Substitutions in a nanobody against a Salvia 3'-5' exonuclease domain-containing protein

The binder covers a surface of the target, a 3'-5' exonuclease domain-containing protein from Salvia, made of strands near the N-terminus together with neighbouring loops and helices. Every statement about binding here, like every structure, comes from computation and not from experiment.

Target sequence: MTTTIFHIPCDSRVVRTTVTSVPSVARGWVHCIHRCGAYRRGRLVAGLGVQWVSGQAATLQLCVGSRCLIFQLHHADHCPDVLRGFLLDSNVILVALWDRGVAGMLMNSPHALQVGWLVDVRMAAHQLRGCDRGATMGQLAEEILGIHGMTKDEAVGCSDWEDEELTWEQVQYACHDVLLAYLMALELRFWPE

Starting nanobody, numbered sequentially along the chain: QVQLVESGGGLVQAGGSLRLSCAASGRTFDIIAMAWFRRAPGKEREFVAAINWKSGSTYYTDSVKGRFTISRDHAKNTVSLQMNSLRPEDTAVYYCAADEEGGDPLGDSFSWGQGTRVTVSA

The two are predicted to dock like this:
């Protein structure tokens, strides 16, 4: 079980991305988020993503601000209680670009993870801005955020997410997915006040 | 907080080389990574290169791969950027940045230097 920190650039931002299968590291990540002002004020937006192999979740990604966690579910002995609580927390709006089946996949994983409030940003973009339902991540990033060049590499998306050591390309792929969902949600502000 | 001081900027002709240096002082034990960013005239600041402080793993934006090399010296608490085969489009103010433990997740996680100017003439 290992922990690696990557600094993933996206546009003018750099995201500190913690890749780990160590439960105590994931616990520490969540505790850090609990200290931020948005959480204390009772409403936090967090990007959520999952990468899988053969229909089974291999990694769980979370993004808040300039911080990303990639928790390697496949290699983790257990999921810490504070992370389980974070996923169910009514003060947290989980947002994803592609949420189809993600909640089911997490529940059916060996850790049996439940999610509370999960919103599909692509559907929100369609409803609020008239964006094409078939728009790619890169198209939505341009249209909603003004960020260019955000294309997904299908070879990376179809790579082995059960590898113990993820490549830079895999980490960037997973980080961009949840960062862009996070940023789009902040721009759209689609949740009730 | 860590203080960062850049040096090594200047005027150079296209095809030439420069080496930028950034010295860190203060609470340097908390450094997780160091990076270089640049701001070209009329443009937003963009990422150039980063190095993980412990592992030494390096990352580069596509436009500088193969031309720029980032390195670290733990004894001196410095990060350097060797810039080869310089082009006019590399003209910018170059900023050193450090990522430290304890940063605000919702805020800017980097401590920043004042910048050093690089001008590449045709």
């Amino acid at each position: 079980m290992t922990t690696t920190i990557f600094h993933i650039p996206c546009d003018s931002r750099v995201v500190r991305t913690t890749v780990t299968s160590v439960p105590s590291v994931a616990r520490g990540w969540v505790h850090c988020i609990h200290r931020c002002g948005a959480y204390r004020r009772g409403r936090l937006v967090a990007g959520l993503g999952v990468q899988w192999v053969s229909g089974q979740a291999a990694t769980l990604q979370l993004c808040v601000g300039s911080r990303c966690l990639i928790f390697q579910l496949h290699h983790a002995d257990h999921c810490p209680d504070v992370l389980r609580g974070f996923l169910l927390d009514s003060n947290v709006i989980l947002v994803a670009l592609w949420d189809r089946g993600v909640a089911g996949m997490l529940m059916n994983s060996p850790h049996a993870l439940q999610v509370g409030w999960l919103v599909d940003v692509r559907m929100a973009a369609h409803q609020l801005r008239g964006c094409d339902r078939g728009a790619t991540m890169g198209q939505l990033a341009e249209e909603i955020l003004g960020i260019h060049g955000m294309t997904k590499d299908e070879a990376v998306g179809c790579s082995d997410w059960e590898d113990e050591e993820l490549t830079w390309e895999q980490v960037q792929y997973a980080c961009h997915d949840v960062l862009l969902a996070y940023l789009m949600a902040l721009e759209l502000r689609f949740w009730p006040e | 907080q860590v203080q960062l001081v850049e040096s090594g900027g200047g005027l150079v002709q296209a095809g030439g080389s420069l080496r930028l240096s950034c010295a860190a002082s203060g609470r340097t034990f908390d450094i997780i990574a160091m990076a270089w960013f640049r701001r070209a005239p009329g443009k937003e600041r963009e990422f150039v290169a980063a190095i993980n402080w412990k592992s030494g793993s390096t990352y580069y934006t596509d436009s500088v791969k193969g031309r720029f090399t980032i390195s670290r010296d733990h004894a001196k608490n410095t990060v350097s950027l060797q810039m080869n085969s310089l082009r006019p489009e590399d003209t910018a103010v170059y900023y050193c940045a450090a990522d430290e433990e304890g940063g605000d997740p919702l805020g800017d996680s980097f401590s920043w230097g004042q910048g050093t100017r690089v001008t590449v003439s045709a």

At the start, CDR1 residues I32 and A33 rest on target I5 and H7, and Y59 in CDR2 lies against target F6 and W168. Framework F37 and F47 gather around target V14 with F110 of CDR3. Also in CDR3, D99 pairs with target H7 and R16, while P105 and L106 reach target I33, C36 and A38. This design is the first running best.

Trial 1. Introducing I32W+S109P is predicted to lower binding to the target sharply. Beforehand, binder I32 makes an aliphatic contact with target I5, and S109 in CDR3 only grazes target S66. The variant cannot be placed reliably, so its contacts are unknown. The indole may be too bulky, or proline may distort CDR3, and neither substitution is kept.

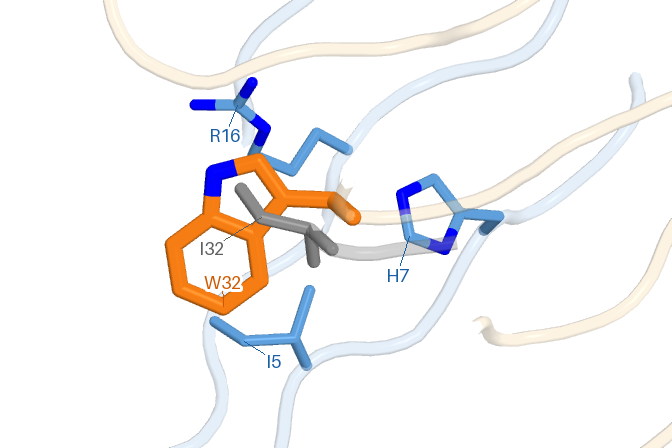
I32W near target I5, H7 and R16, with the old side chain gray, the new one orange and target residues blue. These views use one predicted model apiece and draw its polar contacts as dashes; the discussion ignores those that don't recur across predictions.

Trial 2. According to the structural model, I32P+Y59N decreases binding. The pair removes the binder side chains that cover target I5, F6 and W168, and no dependable arrangement of the complex emerges. Lost nonpolar contact is a plausible cause, though the two positions cannot be judged separately. The start remains the running best.

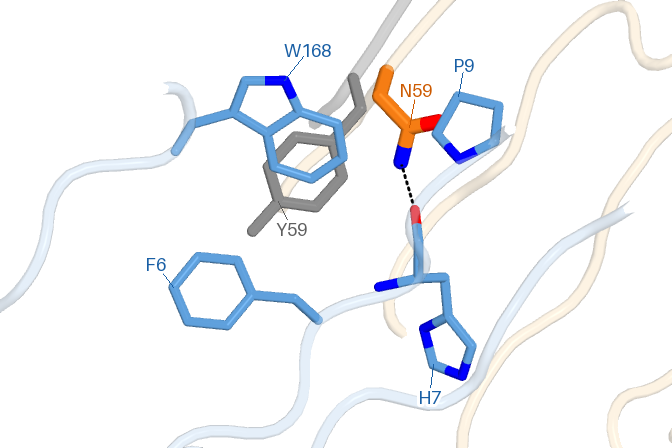
Y59N beside target F6, H7, P9 and W168.

Trial 3. For L106T, the predicted consequence for complex formation is essentially no difference. The CDR3 leucine sits on target C36 and A38, whereas the shorter threonine only brushes target V64, G65 and Y182. Nearby, binder D104 picks up target C36 and hydrogen-bonds to the backbone of target G37, and the binder G102 backbone bonds to target R67. These additions may offset the loss. The running best keeps L106.

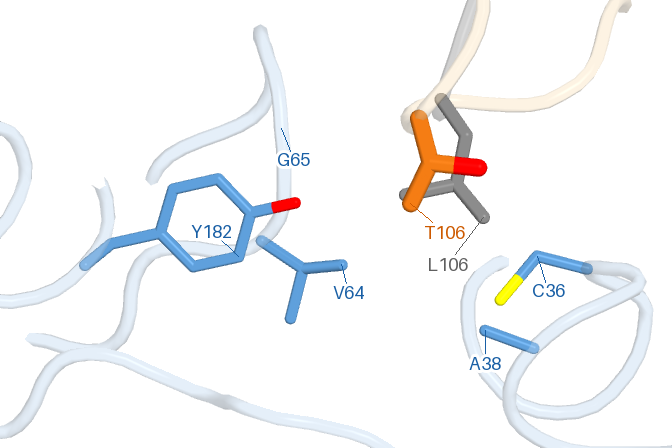
L106T among target C36, A38, V64, G65 and Y182.

Trial 4. Introducing D99E+S109P is expected to weaken binding greatly. Binder D99 hydrogen-bonds to target H7 and forms a salt bridge with target R16. Glutamate keeps the charge but adds a methylene, which could spoil that geometry. However, the variant has no trustworthy placement and shares S109P with trial 1, so the proline is equally suspect. Both are dropped.

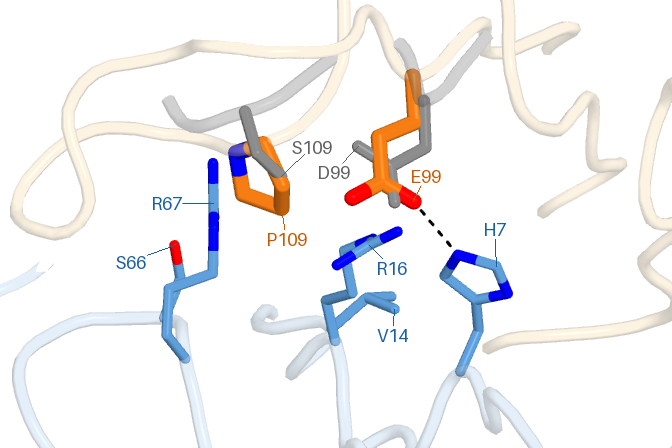
D99E+S109P with target H7, V14, R16, S66 and R67.

Trial 5. In the model, I32Y+F110Y decreases binding by a wide margin. In the running best, binder I32 and F110 meet the nonpolar target residues I5 and V14. Tyrosine adds a ring at the first position and a hydroxyl at both, but the variant's docking is too uncertain to show which matters. The running best is unchanged.

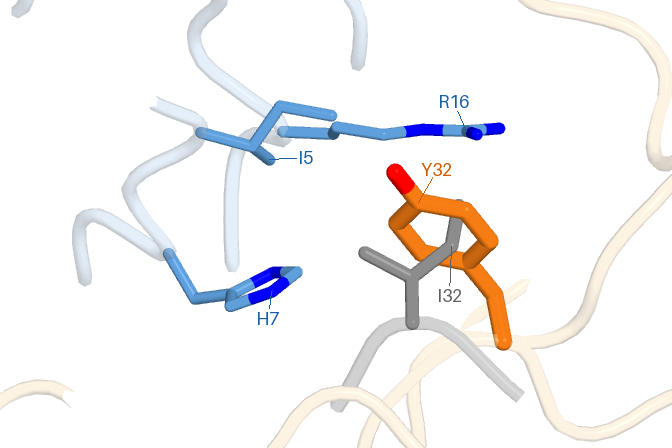
I32Y near target I5, H7 and R16.

Trial 6. The computed effect of Y59P on complex formation is a large gain. Tyrosine lies on target F6 and W168; proline keeps W168 and trades F6 for target H7 and P9. Framework E46 now touches target S12, binder F47 makes a backbone-to-backbone hydrogen bond with that serine, and binder L106 reaches target V64. Binder F37 leaves target V14, and D99 loses its packing against target H7 while keeping the hydrogen bond. The smaller residue may let the framework settle against the target's S12 loop. Y59P enters the running best.

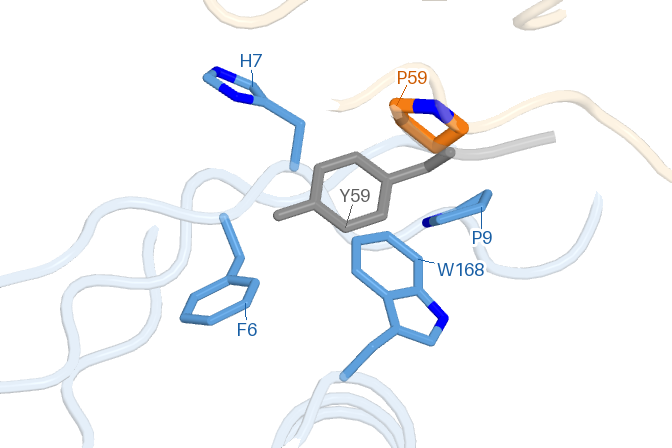
Y59P with target F6, H7, P9 and W168.

Trial 7. Introducing I32D+P105Y is predicted to lower binding steeply. Binder D32 exchanges the contact with target I5 for a salt bridge to target R16, which loses its bond to the binder E100 backbone. In CDR3, Y105 still covers target C32, I33 and R67 and adds C36, but proline's backbone hydrogen bonds with target S66 give way to a bond with target G65. The new interactions apparently do not repay those lost, and the pair is discarded.

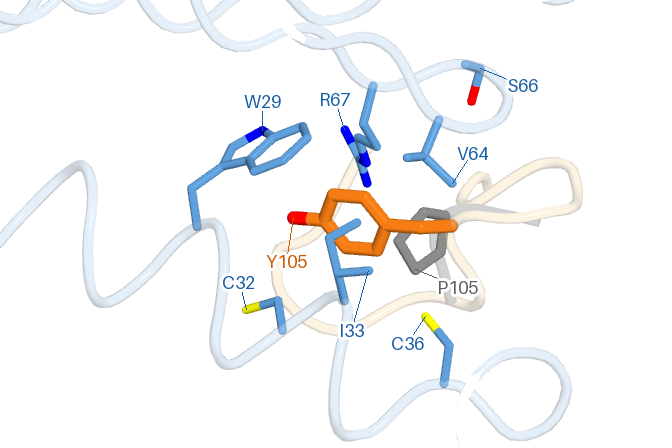
P105Y among target C32, I33, C36, S66 and R67.

Trial 8. According to the structural model, I32F+P59I strongly decreases binding. Binder F32 keeps target I5 and adds R16, while I59 lies on target T4 and F6 instead of H7, P9 and W168. The whole nanobody shifts: its F37 gains target P9 and V14, but A33 leaves target H7, E46 leaves target S12, and F47 trades target P9 for W168. Either larger side chain could be behind the move. The Y59P design stands.

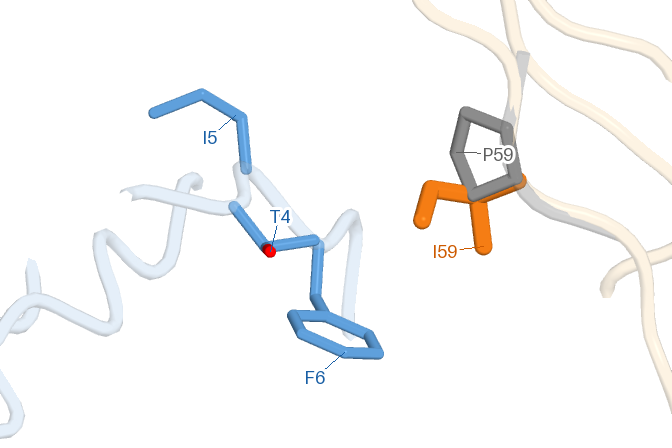
P59I with target T4, I5 and F6, the old binder laid onto the new pose.

Trial 9. For D99K+G102K, the predicted result is a large loss in complex formation. Lysine replaces the binder aspartate that engages target H7 and R16, and also the CDR3 glycine whose backbone bonds to target R67. Repulsion from these arginines is a reasonable inference, although there is no reliable complex to inspect. Neither lysine is retained.

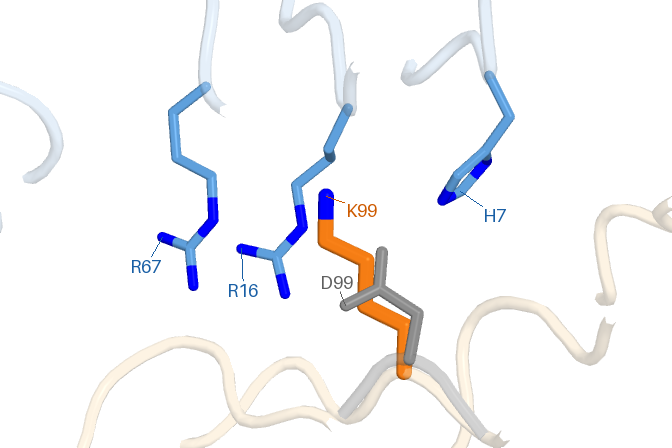
D99K with target H7, R16 and R67, the variant overlaid on the earlier design's pose.

Trial 10. Introducing I32Q+S57N is expected to reduce binding substantially. Binder Q32 gives up target I5 and only skims target H7 and R16. In CDR2, position 57 hardly reaches target W168 as either serine or asparagine. The framework contacts with target S12 disappear, as does that of binder P59 with target H7. The contacts change more at 32 than at 57, which hints at glutamine without isolating it. The running best holds.

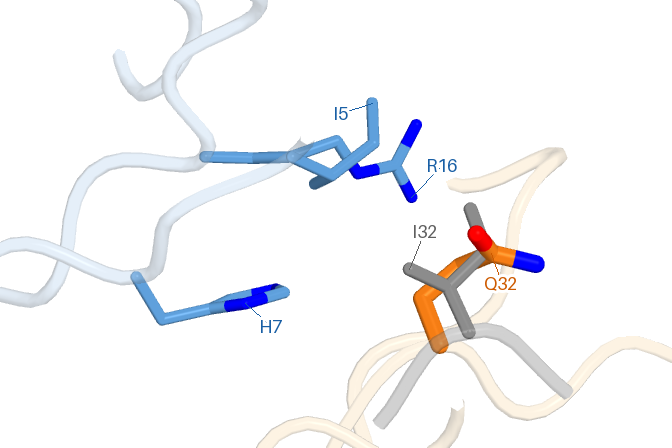
I32Q beside target I5, H7 and R16.

Trial 11. In the model, S57I+F110Y increases binding. Where serine scarcely meets target W168, binder I57 lies against both F6 and W168, giving these target aromatics a hydrophobic partner. Binder Y110 has looser contact with target V14 than phenylalanine does, while binder F37 returns to that valine. The isoleucine looks the likelier contributor, but it is not tested alone. Both substitutions join Y59P in the running best.

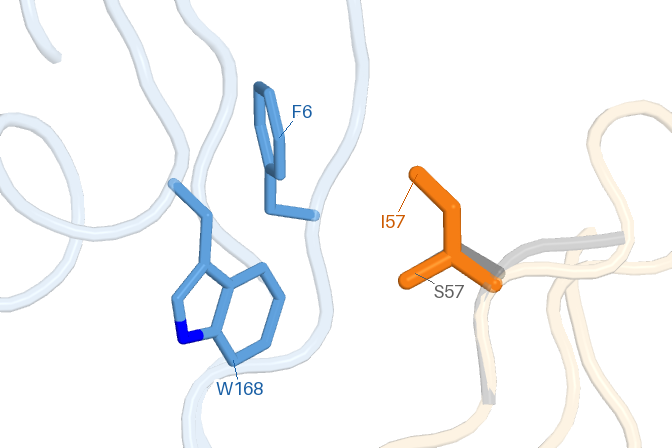
S57I with target F6 and W168.

Trial 12. The computed consequence of D104T+L106K is no appreciable difference in binding. Binder D104 lightly touches target C36 and R67, and L106 covers target C36, A38 and V64; neither replacement holds a steady contact. The nanobody shifts, bringing its D99 against target H7 and R16 and Y110 against target H7, while binder A33, E100 and P105 each give up some contact. The exchanges seem to balance, and the pair is not carried forward.

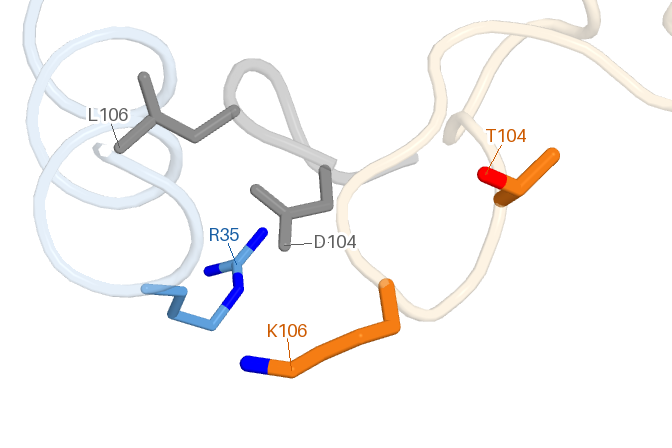
D104T+L106K with target R35, the old binder laid onto the new pose.

Trial 13. Introducing I32Q+N52S is predicted to lower binding severely. Binder position 32 moves from target I5 to R16. In CDR2, N52 hydrogen-bonds to the target I5 backbone, whereas S52 bonds to target H7. Binder S109 and Y110 gain hydrogen bonds to target S66 and V14, but the framework again leaves target S12, and P59 leaves target H7. Releasing both the side chain and backbone of target I5 may be costly. The running best stays as it is.

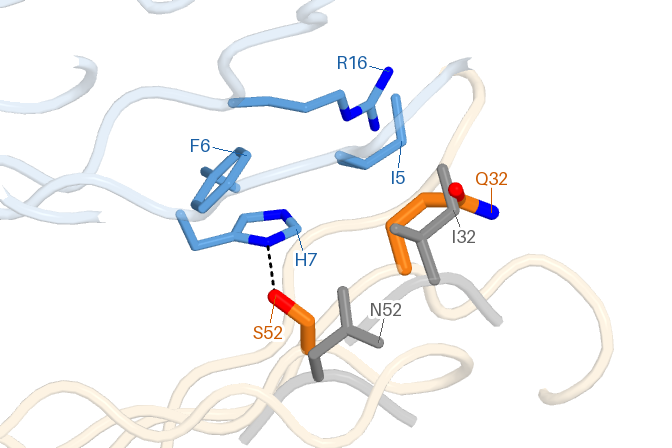
I32Q+N52S with target I5, F6, H7 and R16.

Trial 14. According to the structural model, D99I+P105G greatly decreases binding. Isoleucine cannot reproduce the polar bonds of binder D99 with target H7 and R16. Glycine removes the ring that rests on target C32, I33, C36 and R67, and may loosen the backbone that bonds to target S66. With no credible placement for the variant, these remain inferences. Both substitutions are set aside.

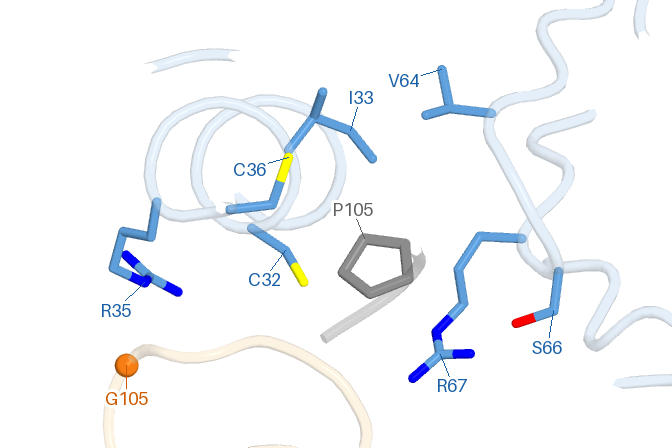
P105G with target C32, I33, C36, S66 and R67, the variant overlaid on the earlier design's pose.

Trial 15. For P59S+E100R, the predicted consequence for complex formation is a gain. Binder S59 keeps target W168 and replaces proline's packing on target H7 and P9 with a hydrogen bond to the H7 backbone, a suitable partner for a small hydroxyl. In CDR3, R100 bonds to target R16 through its backbone just as glutamate does, so the contacts show no role for the charge reversal. Binder A50 gains target H7, while N52 loses its bond to target I5 and I57 leaves target W168. The serine's bond may help, but the credit belongs to the pair, and both are kept.

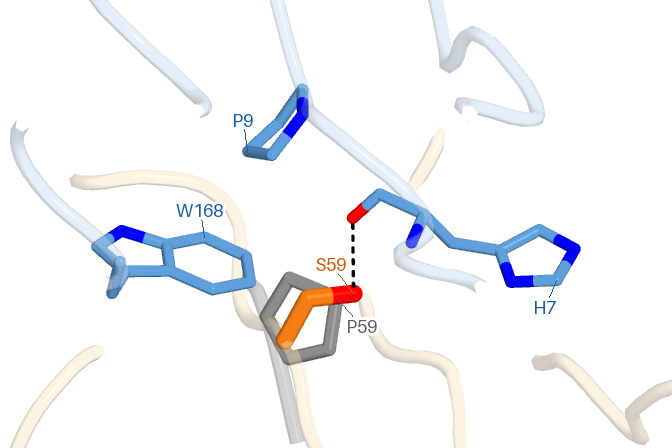
P59S with target H7, P9 and W168.

The overall best design is S57I+Y59S+E100R+F110Y relative to the start. It is predicted to bind far better than the start, and its interface is modelled with confidence.

Final sequence: QVQLVESGGGLVQAGGSLRLSCAASGRTFDIIAMAWFRRAPGKEREFVAAINWKSGITSYTDSVKGRFTISRDHAKNTVSLQMNSLRPEDTAVYYCAADREGGDPLGDSYSWGQGTRVTVSA

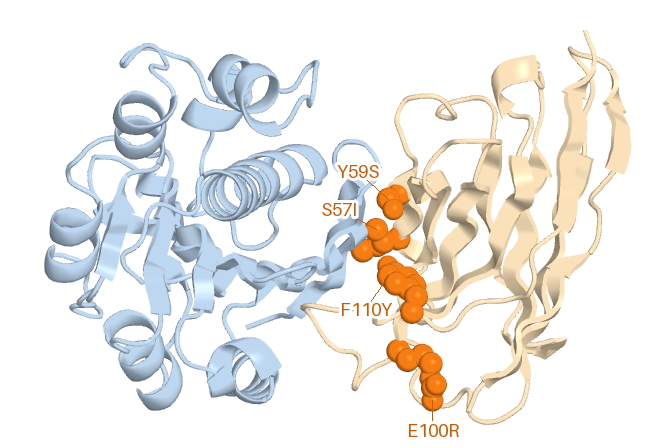
The whole final complex, with the target pale blue, the binder pale orange and side chains that differ from the start as orange spheres.

Against this target, the predictions favor a binder that follows the N-terminal strands closely. In CDR2 they favor a small residue at 59, proline or serine, beside target H7 and W168, and a hydrophobic isoleucine at 57 on target F6; only Y59P shows its benefit in isolation. The best design also keeps aliphatic I32 on target I5, small A33 and A50 on target H7, aromatic F37 and F47 on target V14, and framework contact with target S12. In CDR3, acidic D99 serves target H7 and R16, and P105 fits against the target helix while its backbone bonds to target S66. Binder positions 104 and 106 appear more forgiving, and position 100 makes its contact through the backbone with either charge.

The predictions disfavor every variant that replaces binder I32, whether with an aromatic, polar, acidic or proline residue, and every one that replaces D99 or P105 or introduces S109P. All of these come in pairs, so they are changes to avoid on shared evidence, with their individual costs unknown.